Substitutions in a minibinder against a Bacillaceae transglycosylase

Target transglycosylase: MSRYTKCESCDTLIQPNQINIYDKTVKPGIQARLWECPSCNHKQLIMVSDKTARRMMQDNRKDREKISGINKQSALLRKNNKLTQTKAQTFLMQVEKIQRQIDKRTEQLDTRVRSLTNEYQEAL

Starting binder: SKKEIIEAIEKIISELEETYGGKNAVANVIMSDMETALSMAKSGDKKFSSTALALIDKGMPDLYFKKKNRRALDLLADLKDLVKSQ

The two are predicted to dock like this:
């Protein structure tokens, strides 16, 4: 089954291997992430970010990796019959706390990136 | 294990297909990259770990800010941890 993206400008059907996503500096500290239609060169803007947004993205990525590590540790203890009820509850509470941090940061990040993307859409 | 890694990659592809139905450029690129990683995992390619880690790091930033991508991001983090533990 083929996946394709239709160019919004020329309607050409584009396969994933024809899509080259790249970053462009719009001004110091402001980066646009985009790709260009291989047929008509129309720019397809994915997002615009600033340093704060990129830091928040990194923080979310690190937090997701922490959750994955906790869940792996929990699974290993369970496999070895070393996961007590108390340890399991502690892990659950840690994961829930980190997930709440991710959810809050994601709301802030979504608002920020959407605003930046709208601001710079016409300049690209 | 190889089986766990294959299953983790397949979950990511399935999740992005469910979310976007093959109609989003970023998701299509990530799914294509994950299919490359899947092929390497199945064949036992020596470059699998370094390639998979690079592809995960390439794709996660593009998904990071949308609530509908939460599960895909969680699955990518799980895959990254599995690959690192090899």
């Amino acid at each position: 089954m083929s996946r394709y993206t239709k160019c919004e400008s020329c309607d050409t059907l584009i396969q994933p291997n024809q899509i080259n996503i790249y970053d462009k500096t719009v001004k110091p500290g402001i980066q646009a992430r985009l790709w260009e239609c291989p047929s008509c060169n129309h720019k397809q803007l994915i997002m615009v970010s600033d340093k704060t947004a990129r830091r928040m993205m990194q923080d979310n990525r690190k937090d997701r990796e922490k959750i994955s590590g906790i869940n792996k540790q929990s699974a290993l203890l369970r496999k070895n019959n070393k996961l007590t009820q108390t340890k399991a509850q502690t892990f659950l509470m840690q994961v829930e706390k980190i997930q709440r941090q991710i959810d809050k940061r994601t709301e802030q990040l979504d608002t920020r990136v959407r605003s930046l993307t709208n601001e710079y859409q016409e300049a690209l | 294990s190889k089986k766990e890694i294959i299953e983790a990659i397949e979950k990511i592809i399935s999740e992005l297909e469910e979310t976007y139905g093959g109609k989003n450029a970023v998701a299509n690129v990530i799914m294509s990259d994950m299919e490359t990683a899947l092929s390497m995992a199945k064949s036992g390619d020596k470059k699998f770990s370094s390639t998979a880690l690079a592809l995960i790091d390439k794709g996660m930033p593009d998904l990071y800010f949308k609530k509908k991508n939460r599960r895909a991001l969680d699955l990518l983090a799980d895959l990254k941890d599995l690959v690192k533990s090899q």

Every structure and outcome here is a computed view of the interface, and none comes from a laboratory measurement.

1. What do F65D and R70K do to the starting binder? Prediction: They are expected to enhance affinity, and this mutant becomes the parent sequence. Loop residue F65 rests against target M47, whereas D65 forms a salt bridge with target R64, hydrogen-bonds to N60 and touches L109. In helix 4, R70 lies against target Q99, while K70 hydrogen-bonds to it and pairs with target D103. Either new charge pair could explain the gain.

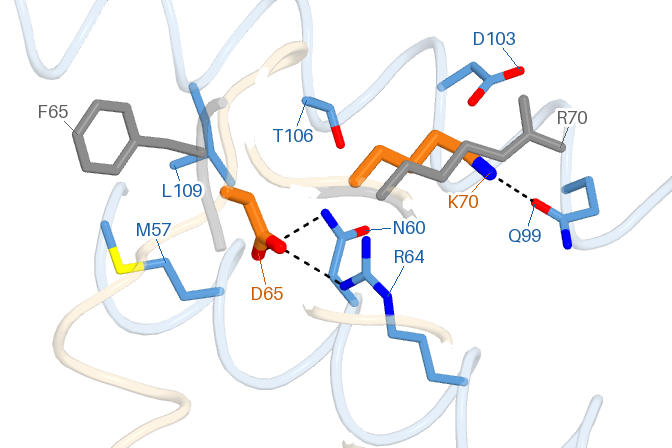
F65D and R70K near target N60, R64, Q99 and D103, with old side chains gray, new ones orange and target residues blue. The close-ups each come from a single predicted structure, whose polar contacts are dashed; a bond that most other predictions lack is treated as absent in the text.

2. How do E35Y and Y64S fare? Prediction: The mutant scores far below the parent sequence and cannot be placed reliably on the target. In the parent, E35 of helix 2 only grazes target M1, while loop residue Y64 lies against target M47, M57 and V113. Losing the acid, adding bulk there or removing the loop's ring could each be responsible.

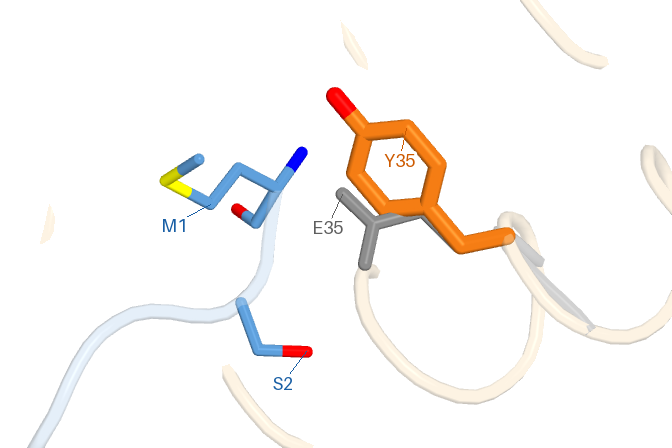
E35Y laid onto the parent's pose, near target M1 and S2.

3. What about E17K with S85P? Prediction: The pair is predicted to diminish binding. E17 in helix 1 forms a salt bridge with target R3, which a positive lysine cannot reproduce. S85 has little contact with target K72 to lose, though proline may disturb the end of helix 4.

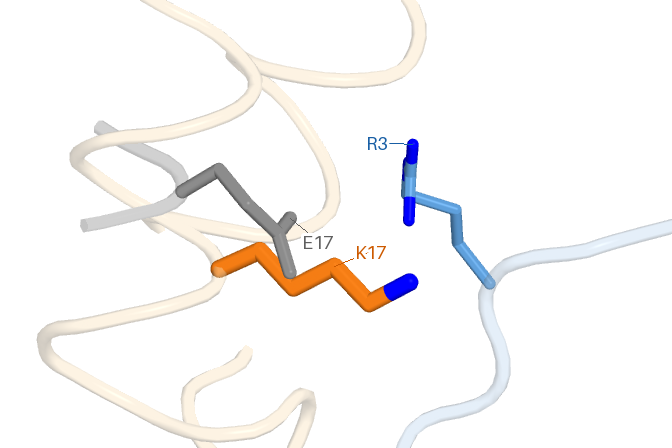
E17K beside target R3.

4. And if E17K is paired with K66I? Prediction: This combination is expected to reduce affinity sharply. The bridge to target R3 disappears again. Loop residue 66 still touches target D110, but isoleucine offers that acid no complementary charge, and binder K70 loses its hydrogen bond to target Q99. Both E17K mutants suggest that the acid matters, although neither isolates it.

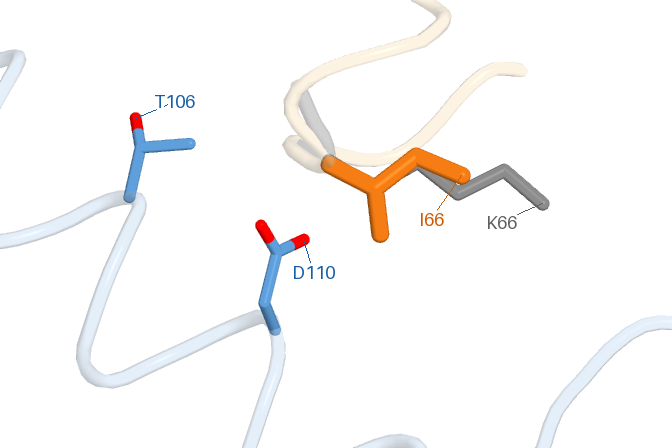
K66I near target T106 and D110.

5. What follows from V29F and E35Q, both in helix 2? Prediction: They are predicted to be severely damaging, leaving no dependable binding arrangement. V29 sits against target P16 and I19, where a phenyl ring may be too large. The loss of charge at binder position 35 may also contribute.

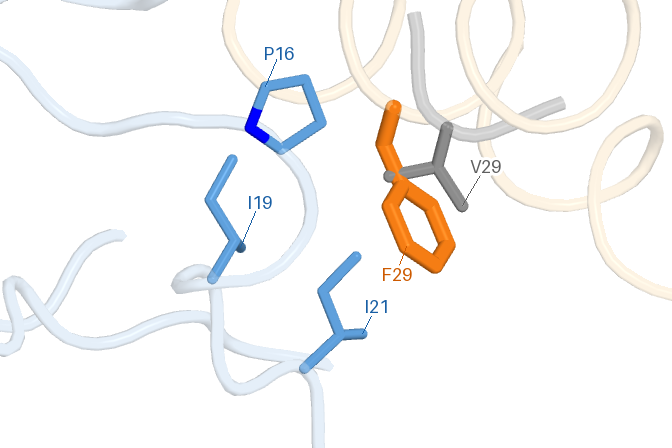
V29F near target P16, I19 and I21.

6. How does the binder respond to D65N and D81V? Prediction: The substitutions are predicted to boost binding, and both enter the parent sequence. N65 gives up the bridge to target R64 and lies against T106 and L109. In helix 4, V81 loses the aspartate's bridge to target K72, keeps contact with S68 and adds E65. Binder G22 and A25 also gain backbone hydrogen bonds to target Y4 and T5. The new packing and hydrogen bonds may outweigh the lost charge pairs.

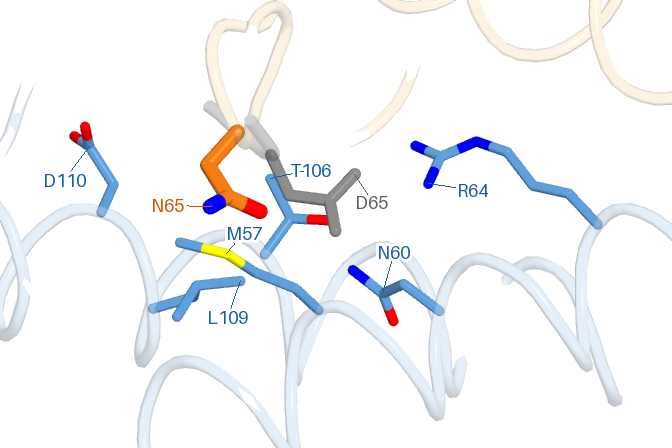
D65N among target N60, R64, T106 and L109.

7. Do K23W and D78Y change the picture? Prediction: This mutant scores below the parent sequence. Tryptophan stays against target Y4, but exchanges the loop lysine's hydrogen bond to it for a backbone bond to target T5. In helix 4, Y78 holds target S68 only through a backbone bond. The original polar side chains may suit these partners better than large rings do.

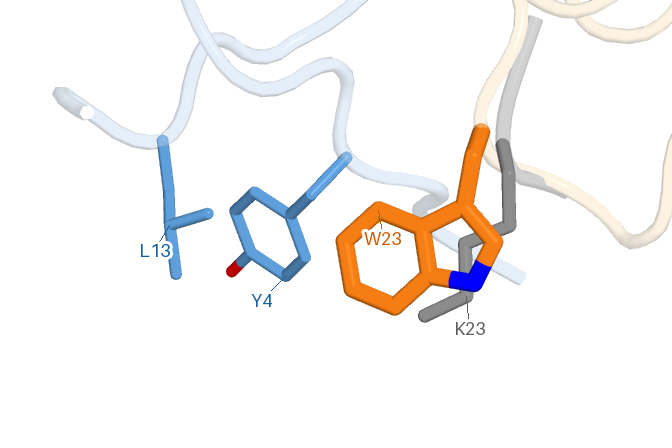
K23W near target Y4 and L13.

8. What is the effect of V26F with N65H? Prediction: They are expected to reduce affinity. F26 in helix 2 touches target I46 just as valine does, while H65 shifts from target T106 and L109 to M47 and V113. The backbone bonds to target Y4 and T5 vanish, perhaps because the larger side chains displace the binder.

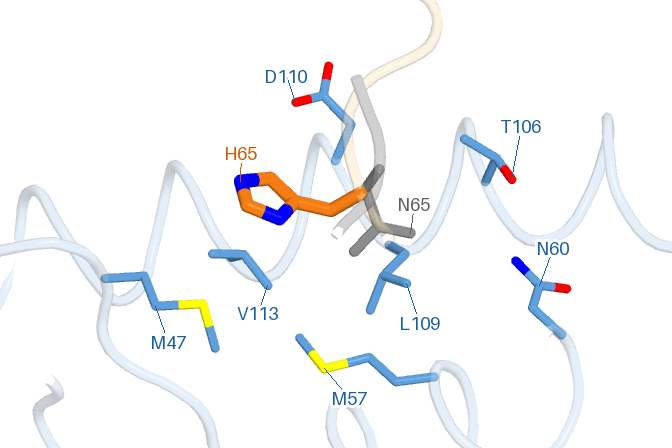
N65H with target M47, T106, L109 and V113.

9. Where do G22S and N65E leave the binder? Prediction: They are predicted to be tolerated, with no clear gain, so the parent sequence stays. E65 reaches target N60 with a hydrogen bond and R64 with a salt bridge, while loop residue S22 loses glycine's backbone bond to target Y4. The two effects may cancel.

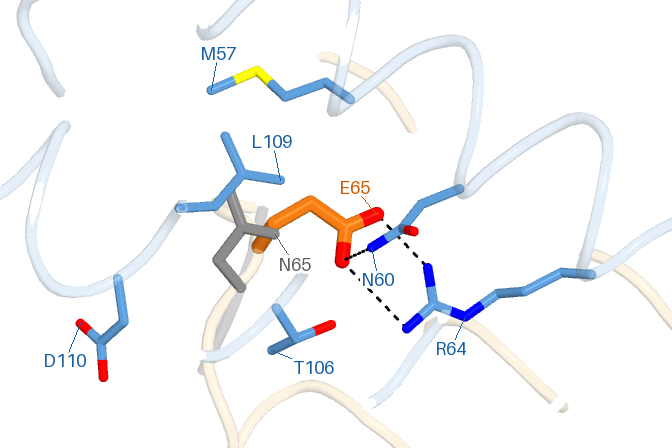
N65E near target M57, N60, R64 and L109.

10. What happens with D62A and N65L? Prediction: The pair is predicted to be damaging. Alanine in helix 3 removes the salt bridge from D62 to target R33. Leucine keeps the contact with target L109 but loses T106, and its side chain cannot hydrogen-bond. Lost polarity at either position could be the cost.

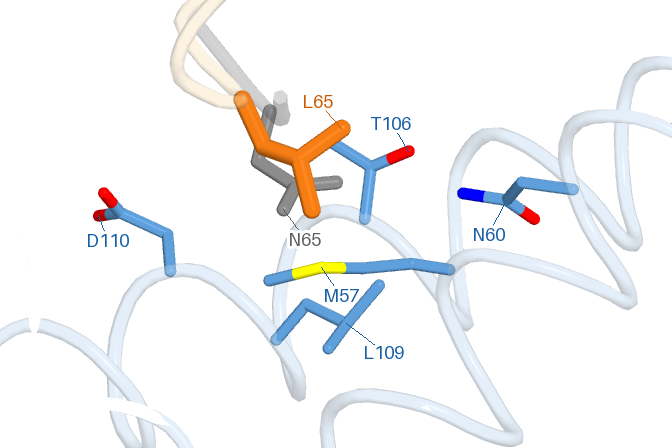
N65L near target N60, T106 and L109.

11. How do K23V and Y64I compare with the parent sequence? Prediction: The mutant scores about level and is not carried forward. V23 loses the hydrogen bond to target Y4, and I64 keeps target M47 while letting go of M57 and V113. Neither the lysine nor the aromatic ring appears essential.

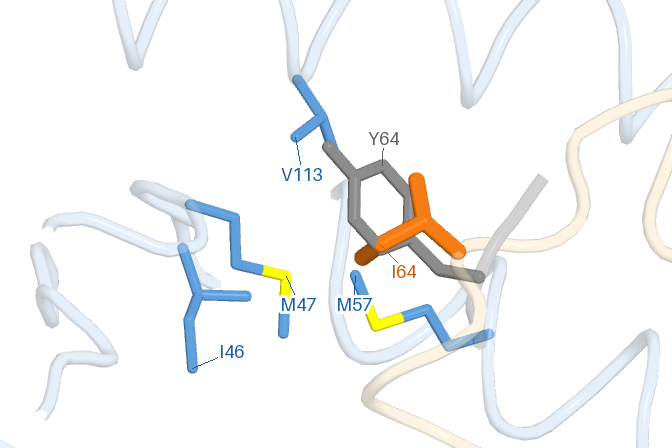
Y64I beside target M47, M57 and V113.

12. What comes of Y64P and K70A? Prediction: They are predicted to be advantageous, and this mutant becomes the parent sequence. P64 only brushes target I46 and M47, giving up tyrosine's packing. Position 70 trades faint contact with target Q99 and D103 for faint contact with R64. These contacts do not explain the gain. Proline may favor a useful loop shape, since nearby binder P61 gains a backbone hydrogen bond to target R33 and binder D62 now meets target I21.

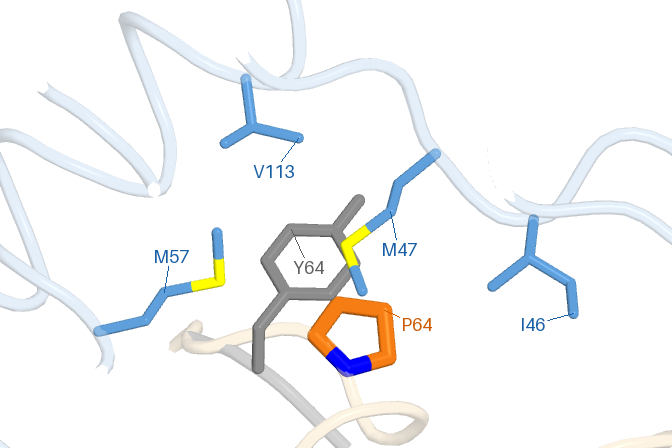
Y64P beside target I46, M47, M57 and V113.

13. What if N28D and D78N exchange an amide and an acid? Prediction: The mutant scores far below the parent sequence. In helix 2, D28 keeps asparagine's contacts with target R3 and T5. N78 retains the backbone bond to target S68 but loses the side-chain bond. That loss may matter, though so small a change in contacts hardly accounts for the size of the drop.

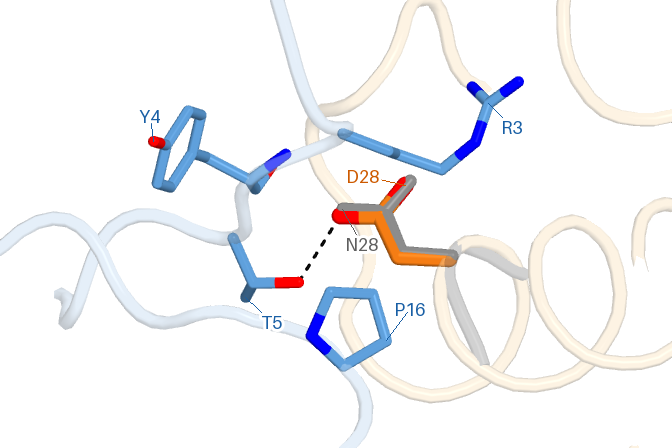
N28D among target R3, Y4, T5 and P16.

14. How does helix 4 take L73Y and V81S? Prediction: Together they are predicted to diminish binding greatly. Y73 lies against target R64 as leucine does, but binder N65 loses its hydrogen bond to that arginine. S81 gives up valine's packing against target E65 and S68. Crowding at 73 and lost nonpolar bulk at 81 are both plausible causes.

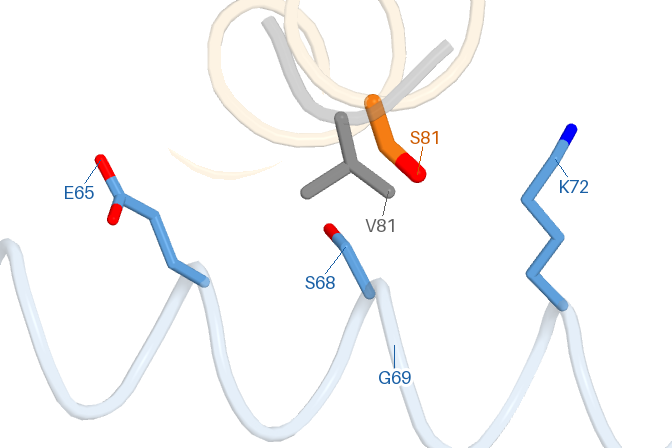
V81S near target E65, S68 and K72.

15. What do K23R and E35A bring? Prediction: They are expected to reduce affinity steeply, and no trustworthy placement emerges. In the parent sequence, K23 hardly reaches target Y4, whereas E35 forms a salt bridge with target R3. Every mutant that replaces E35 loses its defined placement, which points to this glutamate, although each carries a second substitution.

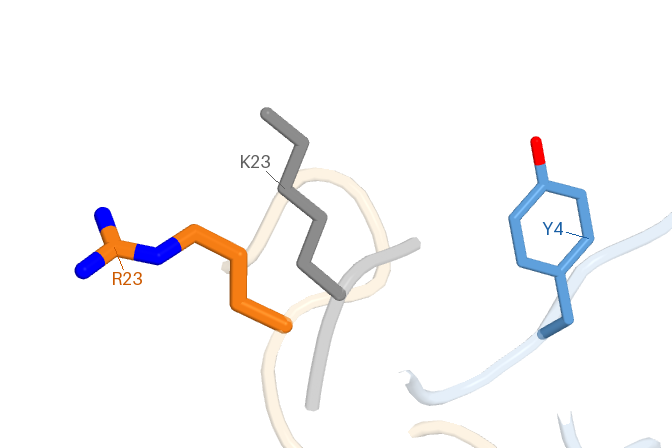
K23R laid onto the parent's pose, beside target Y4.

16. Does combining D62Q with N65D make a difference? Prediction: Affinity is expected to stay much the same, and the parent sequence is kept. Q62 still touches target I21 but loses the bridge to R33. D65 keeps the hydrogen bond to target N60 and forms a bridge with R64, so one charge pair may compensate for the other.

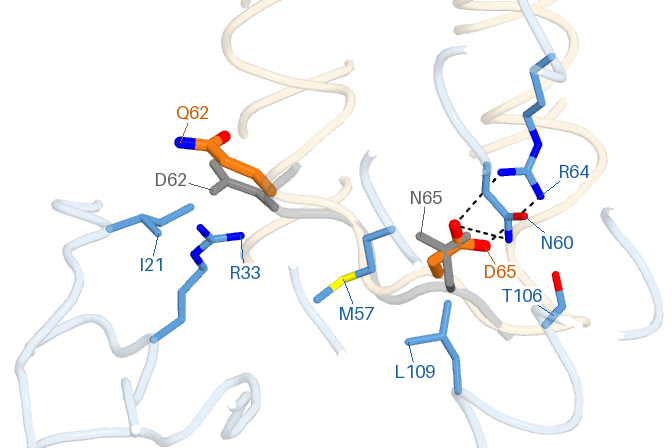
N65D and D62Q with target I21, R33, N60 and R64.

17. What about N24T and A70D? Prediction: The pair is predicted to be neutral and is not adopted. Loop position 24 remains at the fringe of target T5. Unlike alanine, D70 forms a salt bridge with target R64, but it also approaches the like charge of target D103, and binder N65 loses its bond to the arginine. These changes may balance out.

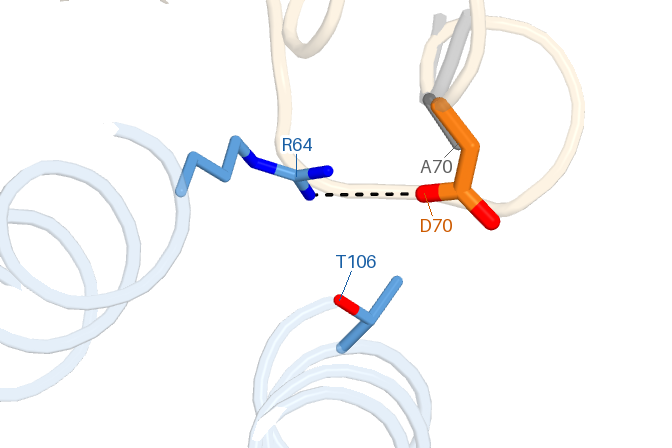
A70D near target R64 and T106.

18. How do A25L and D62P perform? Prediction: This mutant scores below the parent sequence. In helix 2, L25 adds target I19 and I21 to alanine's contacts with T5 and W35. P62 touches target R33 without a salt bridge and may strain helix 3. The extra nonpolar contact either fails to repay that cost or is itself too crowded.

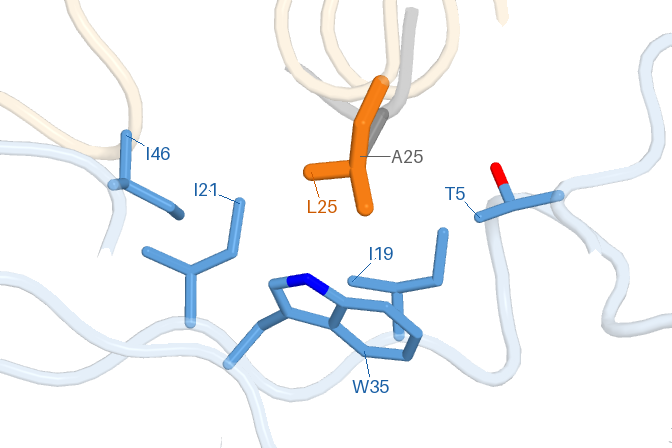
A25L among target T5, I19, I21 and W35.

19. What results from P64I and K67R? Prediction: They are predicted to be tolerated without improvement, leaving the parent sequence in place. I64 meets target M47 more fully than proline does, and position 67 in helix 4 only skims target T106 with either side chain. Proline therefore seems to be one of several workable residues at 64.

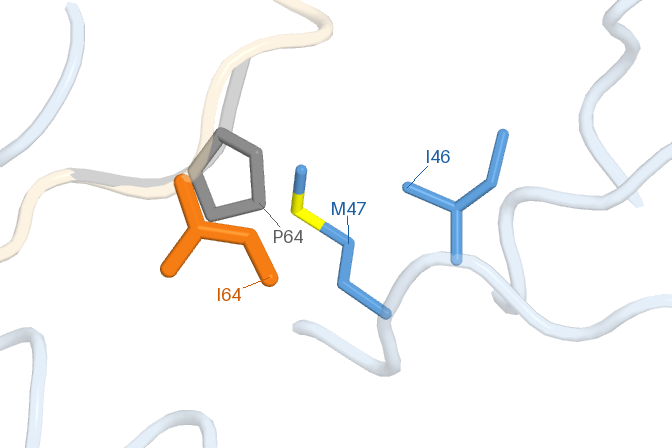
P64I beside target I46 and M47.

The best design overall is mutant 12, which differs from the start by Y64P, F65N, R70A and D81V. It scores far above the starting binder, and its interface is predicted with confidence.

Final binder: SKKEIIEAIEKIISELEETYGGKNAVANVIMSDMETALSMAKSGDKKFSSTALALIDKGMPDLPNKKKNARALDLLADLKVLVKSQ

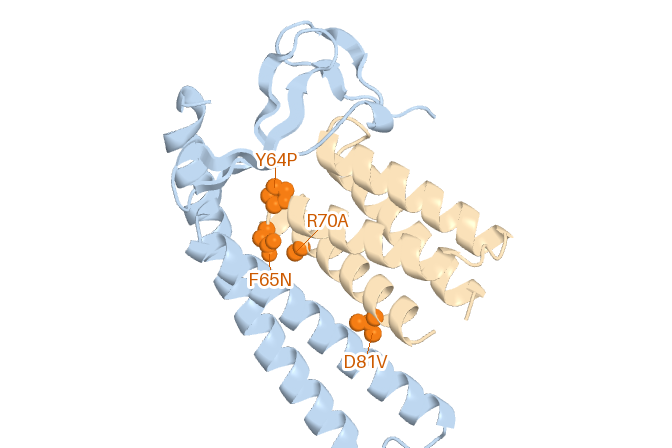
The final complex, with the target pale blue, the binder pale orange and side chains that differ from the start as orange spheres.

What does this target want from a binder? Because the substitutions come in pairs, preferences at single positions are inferences. The predictions favor acids facing the target's arginines: binder E17 and E35 at target R3, binder D62 at target R33, and the untested binder D74 at target R64. They also favor keeping compact A25, V26 and V29 against target W35, I46 and I19, respectively, with a neutral N28 bonded to target T5.

On the target's helical surface, the predictions favor asparagine or an acid at binder position 65, near target N60 and R64. Helix 4 does best with L73 against target R64, D78 hydrogen-bonded to target S68, and V81 against target E65 and S68. Binder position 64 accepts proline, isoleucine or tyrosine, and positions 24, 67 and 70 also allow some variation. The predictions argue against reversing the charge at 17, replacing E35 or D78, putting serine at 81, and introducing aromatic rings along the contact faces of helices 2 and 4.